Side-chain replacements in a nanobody designed against a HEPN domain-containing protein

Target, a HEPN domain-containing protein (possibly a single domain of it): MKQWDAKSEDVSRITPEMEKAKSLLLLVALRQKDLRTKEKSEEFATLVVETYYEIVKELITAIMSIDGYKTLSHETLVSYLWHYADNFGSSQIFLIDQLRKTRNDIAYRGIMISPEYLKRNKEQIHEIISKLKRLTESKLKGR

Starting nanobody (both chains numbered sequentially): DVQLQASGGGSVQAGGSLRLSCVASQNGLELYAAGWYRQVPGSQRERVALIYVGGTIYAGSVEGRFTISRDNAKNSIYLQMNNLKPEDSAVYYCRADFGSVYWGQGTQVTVSS

Backbone model:
């Protein structure tokens, strides 16, 4: 897992982008609506896991955008969650990093994900997504 | 199961230094993250420093004055606090993540003007 460093060449300081964060929440809602049927089917396990990562990536991007940071590195994006270690324990941050690596295996190596992986991790991934959504929504309210 | 023992608090004049220690009761555990937190009565507990596998994070109010460190051989986490100010007065708590999260007992820090 890559060290977070605000001075890293992977990271840009930006003016907080509240409208981008709102748009990403809408995109996440659409992905979750699409996912509801597919995540019950073993046939779609690989695509479900890929979609889980896309949702997590978009929510962390939203949080970073509100906080005034931007990165194009997925590894740096996941490391950003250590700023929220009070919300996410190490096991949850490591699972997110595993999702990142798993998405890379799917995207660049054509590796299929077993239904057993999905069954083992689905509940915890749902909890992570719920926490990320609540954190994003809270930050958009400003209170 | 795992117990964290925090110590090193006390009274000091403004501009002084203190070093807090937090010792885990069990050897051989892999430490994924640890932090120091402080709380004044009536306020929420705030994190002042975090050390994790990828580095350290400090609250803006203590950056440049406080240094978190770890010694795995001693199962210990430290907070070096320099150039202390009256607003640093609080009960300080350590937190360690060995896969599960544990909290230490508080240690009082009092900084006089």
């Amino acid at each position: 897992m890559k060290q977070w460093d605000a001075k890293s060449e992977d990271v840009s300081r930006i003016t907080p982008e509240m409208e981008k964060a709102k748009s990403l929440l809408l995109l996440v809602a659409l992905r979750q609506k699409d996912l509801r049927t597919k995540e019950k089917s073993e046939e779609f396990a690989t695509l479900v896991v890929e979609t889980y990562y896309e949702i997590v990536k978009e929510l962390i991007t939203a949080i970073m955008s509100i906080d005034g940071y931007k990165t194009l590195s997925h590894e740096t994006l996941v490391s950003y969650l250590w700023h929220y270690a009070d919300n996410f324990g190490s096991s949850q941050i490591f699972l997110i990093d595993q999702l990142r690596k798993t998405r890379n295996d799917i995207a660049y190596r054509g590796i299929m994900i077993s239904p057993e992986y999905l069954k083992r991790n689905k509940e915890q991934i749902h909890e992570i997504i719920s926490k990320l959504k609540r954190l994003t929504e809270s930050k958009l309210k400003g209170r | 199961d795992v117990q964290l023992q925090a110590s090193g608090g006390g009274s000091v004049q403004a501009g002084g230094s203190l070093r807090l220690s937090c010792v885990a009761s069990q050897n051989g555990l892999e430490l994924y993250a640890a932090g120091w937190y402080r709380q004044v009565p009536g306020s929420q507990r705030e994190r002042v420093a975090l050390i994790y596998v990828g580095g350290t994070i400090y609250a803006g109010s203590v950056e440049g004055r406080f240094t978190i460190s770890r010694d795995n051989a001693k199962n210990s986490i430290y907070l070096q606090m320099n150039n202390l100010k009256p607003e640093d007065s609080a009960v300080y708590y350590c937190r360690a993540d060995f896969g599960s999260v544990y909290w230490g007992q508080g240690t009082q820090v009092t900084v006089s003007s």

All structures described here, and every gain, loss or lack of change in binding, are computational estimates and were not measured.

1. Asp97Phe, in CDR3 of the starting design, was predicted to bind far worse. The binder's Asp97 had rested against target Ser90, hydrogen bonding to both its side chain and its backbone. With phenylalanine, the nanobody could not be placed reliably on the target. An aromatic ring cannot reproduce those bonds and needs more room, so this site probably depended on a compact polar partner. The starting design remained the current lead.

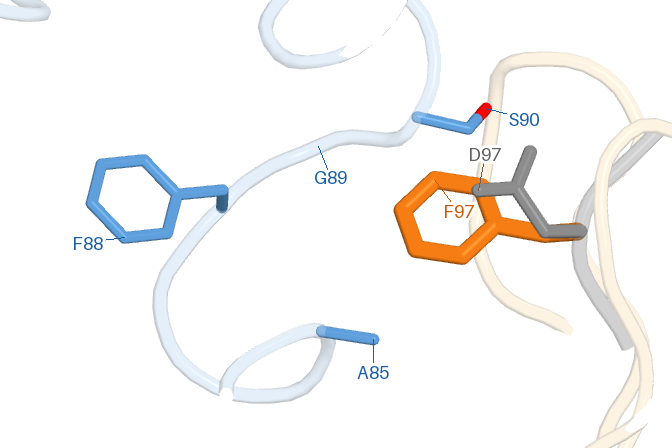
Asp97Phe near target Ala85, Phe88, Gly89 and Ser90, with the old side chain in gray, the new one in orange and target residues in blue. Dashes in these pictures mark polar contacts in a single prediction; the discussion ignores those that don't recur across predictions.

2. Val53Pro/Tyr58Arg, both in CDR2, ranked better than the current lead. Val53 had only grazed target Trp82, whereas Pro53 packed against it. Neither tyrosine nor arginine at position 58 engaged the target consistently. The binder shifted, and its Tyr52 lost a hydrogen bond to the backbone of target Trp4. Proline's ring stacks well on aromatic side chains and stiffens a loop, which may have outweighed that loss, although neither replacement was tested alone. Both were carried forward.

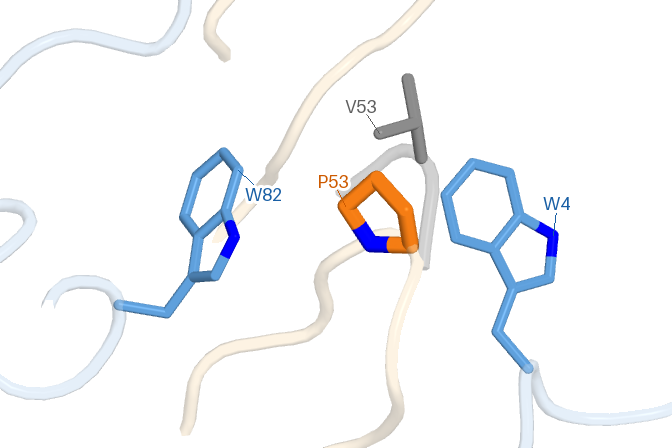
Val53Pro shown with target Trp4 and Trp82.

3. Leu50Arg, in CDR2, was a much poorer predicted binder. Leu50 had lain against target Trp82 and Ala85, and the arginine candidate yielded no dependable binding arrangement. A long, charged side chain was presumably ill suited to this nonpolar contact, even with the target's acidic Asp86 nearby. Leucine was retained.

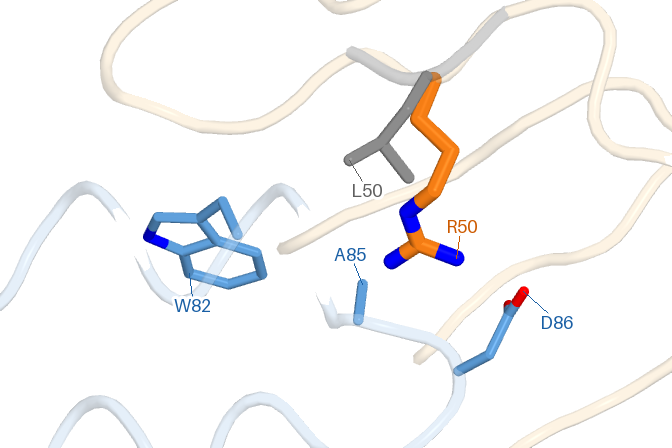
Leu50Arg, overlaid on the earlier design's pose, with target Trp82, Ala85 and Asp86.

4. The CDR2 pair Leu50Phe/Ile57Val was expected to hurt binding. Phe50 kept the contact with target Ala85 but lost Trp82. Ile57 had packed on both Trp82 and His83, while the shorter valine merely brushed His83. In the altered pose, binder Tyr52 gained a hydrogen bond to His83. Both replacements were hydrophobic, yet both gave up Trp82, suggesting that shape mattered as well as chemistry. The pair was discarded.

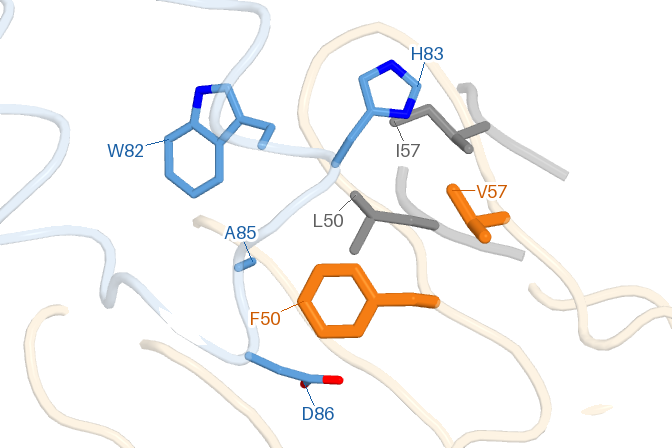
Leu50Phe/Ile57Val with target Trp82, His83, Ala85 and Asp86.

5. With Gly54Arg, in CDR2, the candidate ranked worse. Gly54 had made only glancing contact with target Ala6 and Lys7, whereas arginine reached Glu75, packing against it and forming a salt bridge. The added contacts did not explain the decline. The loop may have needed glycine's backbone freedom, and an exposed salt bridge often contributes little. The current lead was unchanged.

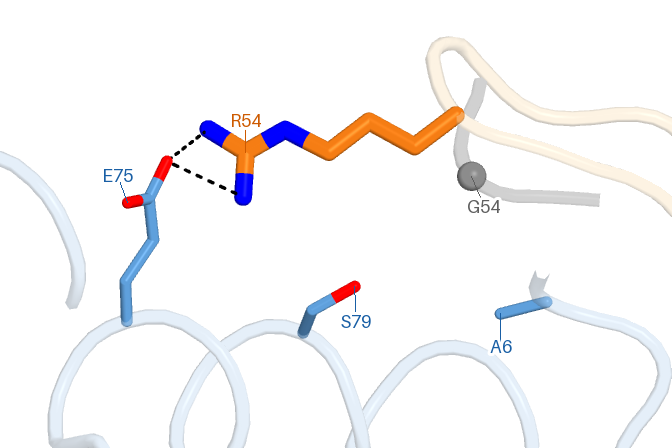
Gly54Arg with target Ala6, Glu75 and Ser79.

6. Asp97Asn, in CDR3, ranked far below the current lead. The aspartate's hydrogen bonds and packing at target Ser90 gave way to a complex that could not be modelled with confidence. Asparagine is nearly the same size but exchanges the charged carboxylate for a neutral amide. Together with the phenylalanine result, this suggested that the site required the carboxylate itself as a hydrogen-bond acceptor. Aspartate stayed.

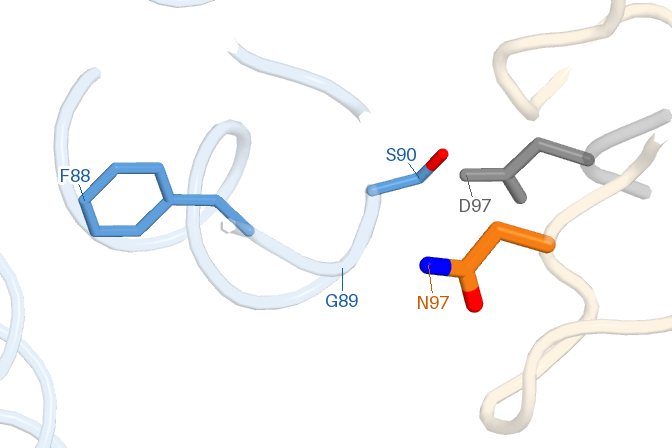
Asp97Asn with target Phe88, Gly89 and Ser90.

7. Tyr32Phe, in CDR1, left predicted binding essentially unchanged. Phenylalanine packed against target Ser90 and Phe94 just as tyrosine had. The two differ only by a hydroxyl group, which appeared to contribute little here. The replacement was not adopted.

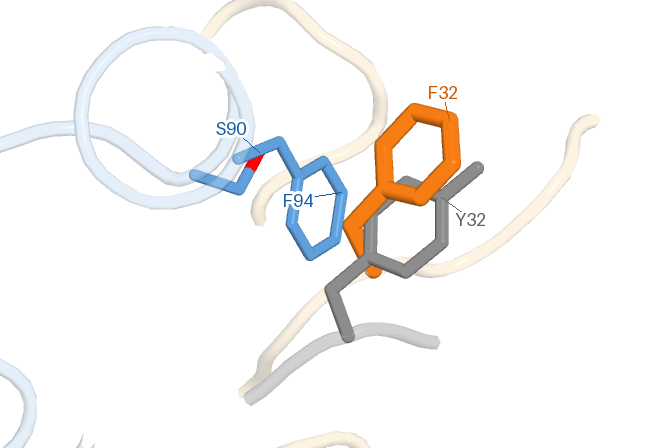
Tyr32Phe with target Ser90 and Phe94.

8. Leu31Arg/Pro53Phe, spanning CDR1 and CDR2, was predicted to bind much more weakly. Leu31 had lacked a stable target contact, and arginine only skimmed Phe94. Phe53 kept proline's contact with Trp82 and added Phe94. As the binder moved, its Tyr52 regained the hydrogen bond to the Trp4 backbone, but its Tyr32 came away from Ser90. These contacts did not readily account for so large a decline. Loss of proline's rigidity was one possibility, but the two effects could not be separated. Neither replacement was kept.

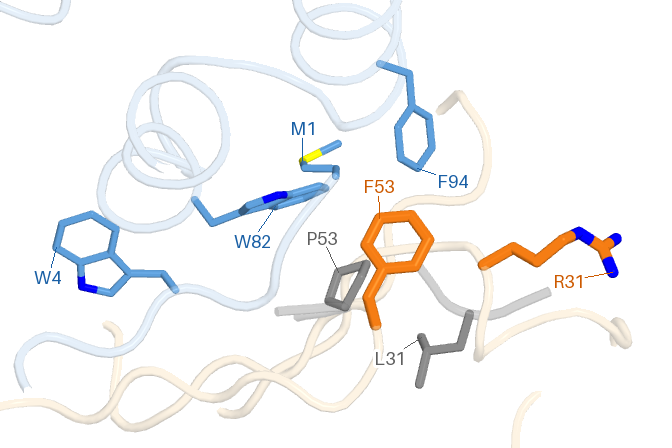
Leu31Arg/Pro53Phe with target Met1, Trp4, Trp82 and Phe94.

9. Gly55Ala, in CDR2, gave a poorer predicted binder. Glycine had lightly touched target Ala6, while alanine held no lasting contact, and the pose changed. Binder Tyr32 gained packing on Trp82, and framework Arg47 gained packing and a salt bridge with Asp86. However, framework Tyr37 lost its hydrogen bond to Asp86, and Leu50 left Trp82. The added methyl group may have reshaped the loop enough to disturb these distant contacts. Glycine was retained.

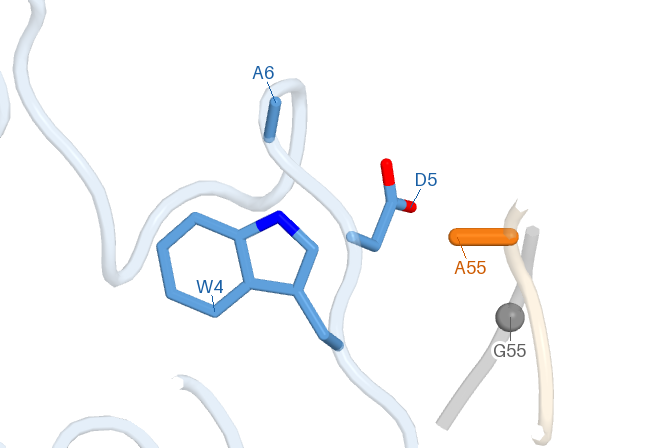
Gly55Ala with target Trp4, Asp5 and Ala6.

10. Tyr32Leu/Gly54Glu, in CDR1 and CDR2, was predicted to bind worse. Leu32 preserved the packing on target Ser90 and Phe94. Glu54, replacing a glycine that had skirted Ala6 and Lys7, lay close to the target's own Asp97, bringing negative charges together. The binder shifted, and its Arg47 gained packing on His83 and a hydrogen bond to the Trp82 backbone. Repulsion may have contributed, but since arginine had also fared worse at position 54, losing glycine was a plausible shared cause. Leucine's effect was not isolated, and the pair was dropped.

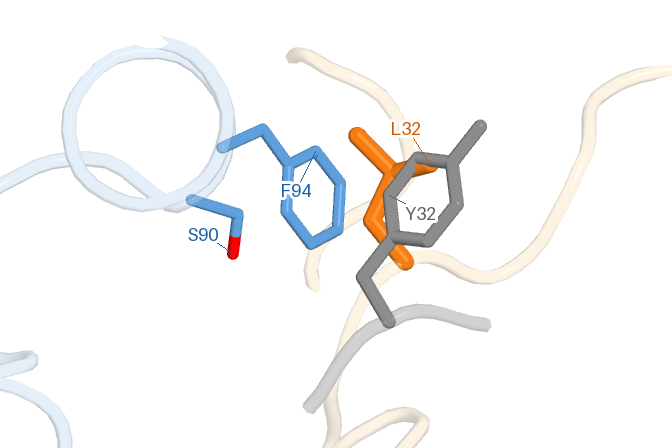
Tyr32Leu with target Ser90 and Phe94.

11. Ile51Ser/Ile57Phe, both in CDR2, ranked worse than the current lead. Position 51 had no persistent target contact with either side chain. Phe57 failed to maintain isoleucine's packing on target Trp82 and His83. In the displaced binder, Leu50 lost both Trp82 and Ala85, and Tyr37 lost its hydrogen bond to Asp86, although Arg47 formed a salt bridge there. The ring may have fitted poorly, or serine may have loosened the loop's internal support. Both isoleucines remained.

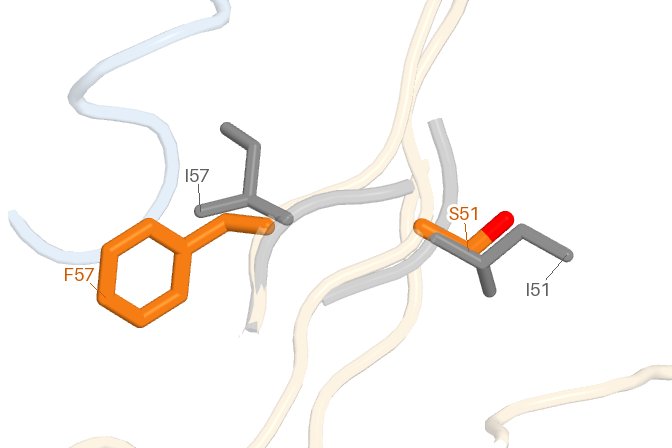
Ile51Ser/Ile57Phe, with the old binder overlaid on the new pose and no target residue near enough to be drawn.

12. Arg95Val, in CDR3, was expected to hurt binding severely. Arg95 had hydrogen bonded to the backbone of target Ala85, and with valine no trustworthy placement emerged. A short, nonpolar side chain can neither reach that backbone nor donate a hydrogen bond, so the arginine probably served as an anchor. It was kept.

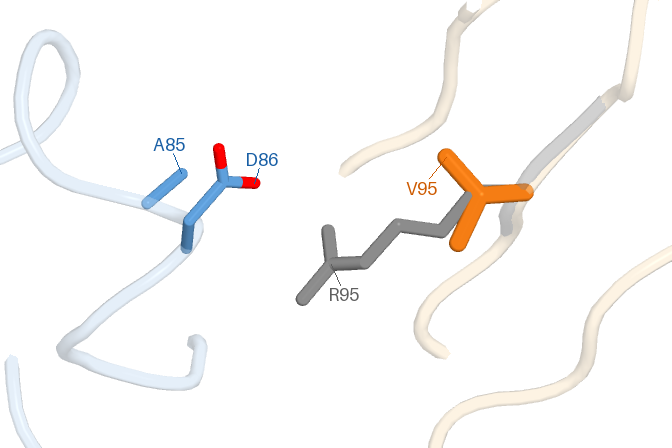
Arg95Val, overlaid on the earlier design's pose, with target Ala85 and Asp86.

13. Tyr32Lys, in CDR1, was predicted to bind more tightly. Lysine packed on target Ser90 and Phe94, as tyrosine had, so the contacts did not reveal the source of the gain. Its flexible hydrocarbon stem can lie along an aromatic ring while the charged tip stays in water. An aromatic residue was apparently unnecessary at this position, and the candidate became the current lead.

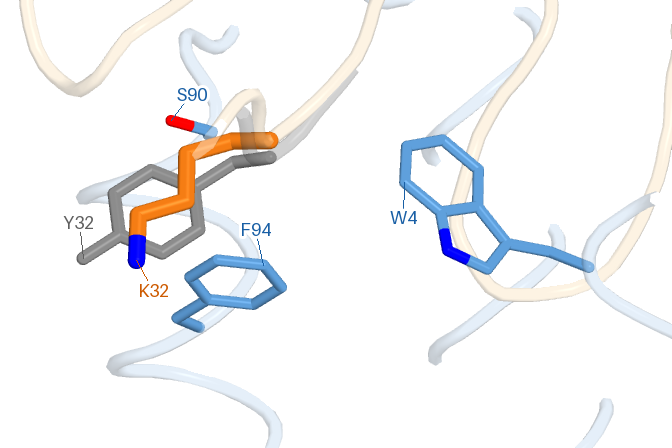
Tyr32Lys with target Trp4, Ser90 and Phe94.

14. Gly55Ala, now made in the Lys32 background, again ranked worse. Gly55 had been in marginal contact with target Trp4 and Asp5, whereas alanine packed on Gln3 in a shifted pose. The same replacement had thus lowered the ranking both with and without a direct contact, pointing to a loop preference for glycine. It was not carried forward.

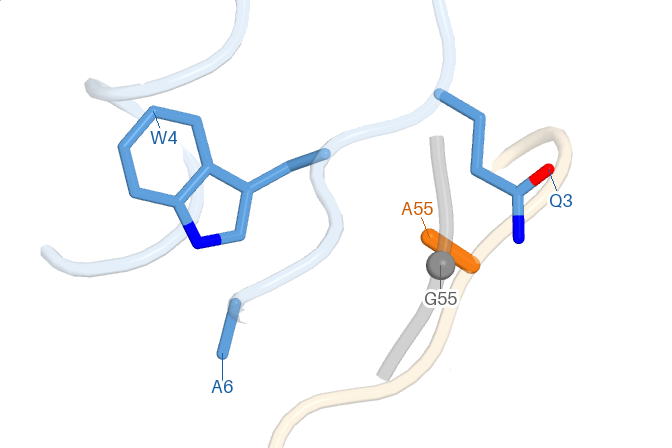
Gly55Ala with target Gln3, Trp4 and Ala6.

15. Lys32Asn/Thr56Tyr/Ile57Leu, across CDR1 and CDR2, was a better predicted binder. Asn32 kept the packing on target Ser90 and Phe94 and added a hydrogen bond to Ser90. With the pose adjusted, Leu57 preserved isoleucine's contacts with Trp82 and His83 and also reached Trp4. Position 56 stayed clear of steady contact as either threonine or tyrosine. The new hydrogen bond and broader packing were both plausible contributors, but no replacement was isolated. All three were adopted.

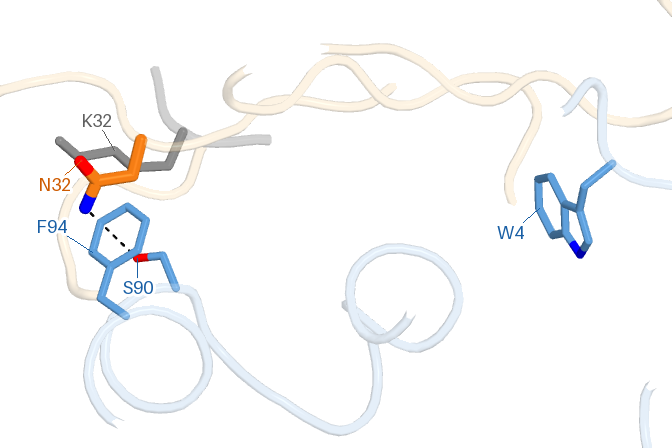
Lys32Asn with target Trp4, Ser90 and Phe94.

Candidate 15 was the best design overall. It carried Tyr32Asn/Val53Pro/Thr56Tyr/Ile57Leu/Tyr58Arg relative to the starting nanobody and ranked far better than it, although its interface was predicted with only moderate confidence.

Final design: DVQLQASGGGSVQAGGSLRLSCVASQNGLELNAAGWYRQVPGSQRERVALIYPGGYLRAGSVEGRFTISRDNAKNSIYLQMNNLKPEDSAVYYCRADFGSVYWGQGTQVTVSS

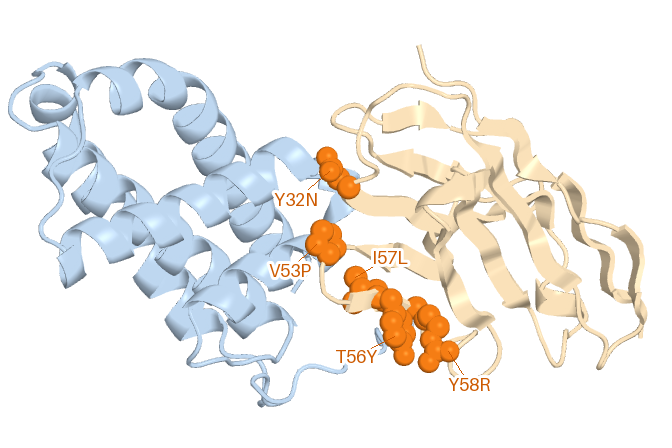
The whole final complex, with the target in pale blue, the binder in pale orange and side chains differing from the start as orange spheres.

The predictions favored a closely fitted nonpolar surface around the target's helical Trp82, supplied by binder Ala33, Leu50, Tyr52, Pro53 and Leu57. Polar anchors flanked it: binder Asp97 bonded to Ser90, Arg95 to the Ala85 backbone, and framework Tyr37 and Arg47 to Asp86 and the His83 backbone, respectively. The framework pair was never varied. Position 32 accepted varied side chains against Ser90 and Phe94, with lysine favored over the aromatic residues and asparagine present in the best design.

The predictions most strongly disfavored replacing binder Asp97 or Arg95, or putting arginine at position 50. They also argued against side chains at Gly54 or Gly55 and, from combined replacements only, against phenylalanine at positions 50, 53 or 57, valine at 57, and an acidic group near the target's Asp97. Binder Glu63 remained close to the like-charged target Asp5, an untested possible weakness. Overall, the predictions favored added contacts only when the Trp82 packing, the polar anchors and the CDR2 glycines were preserved.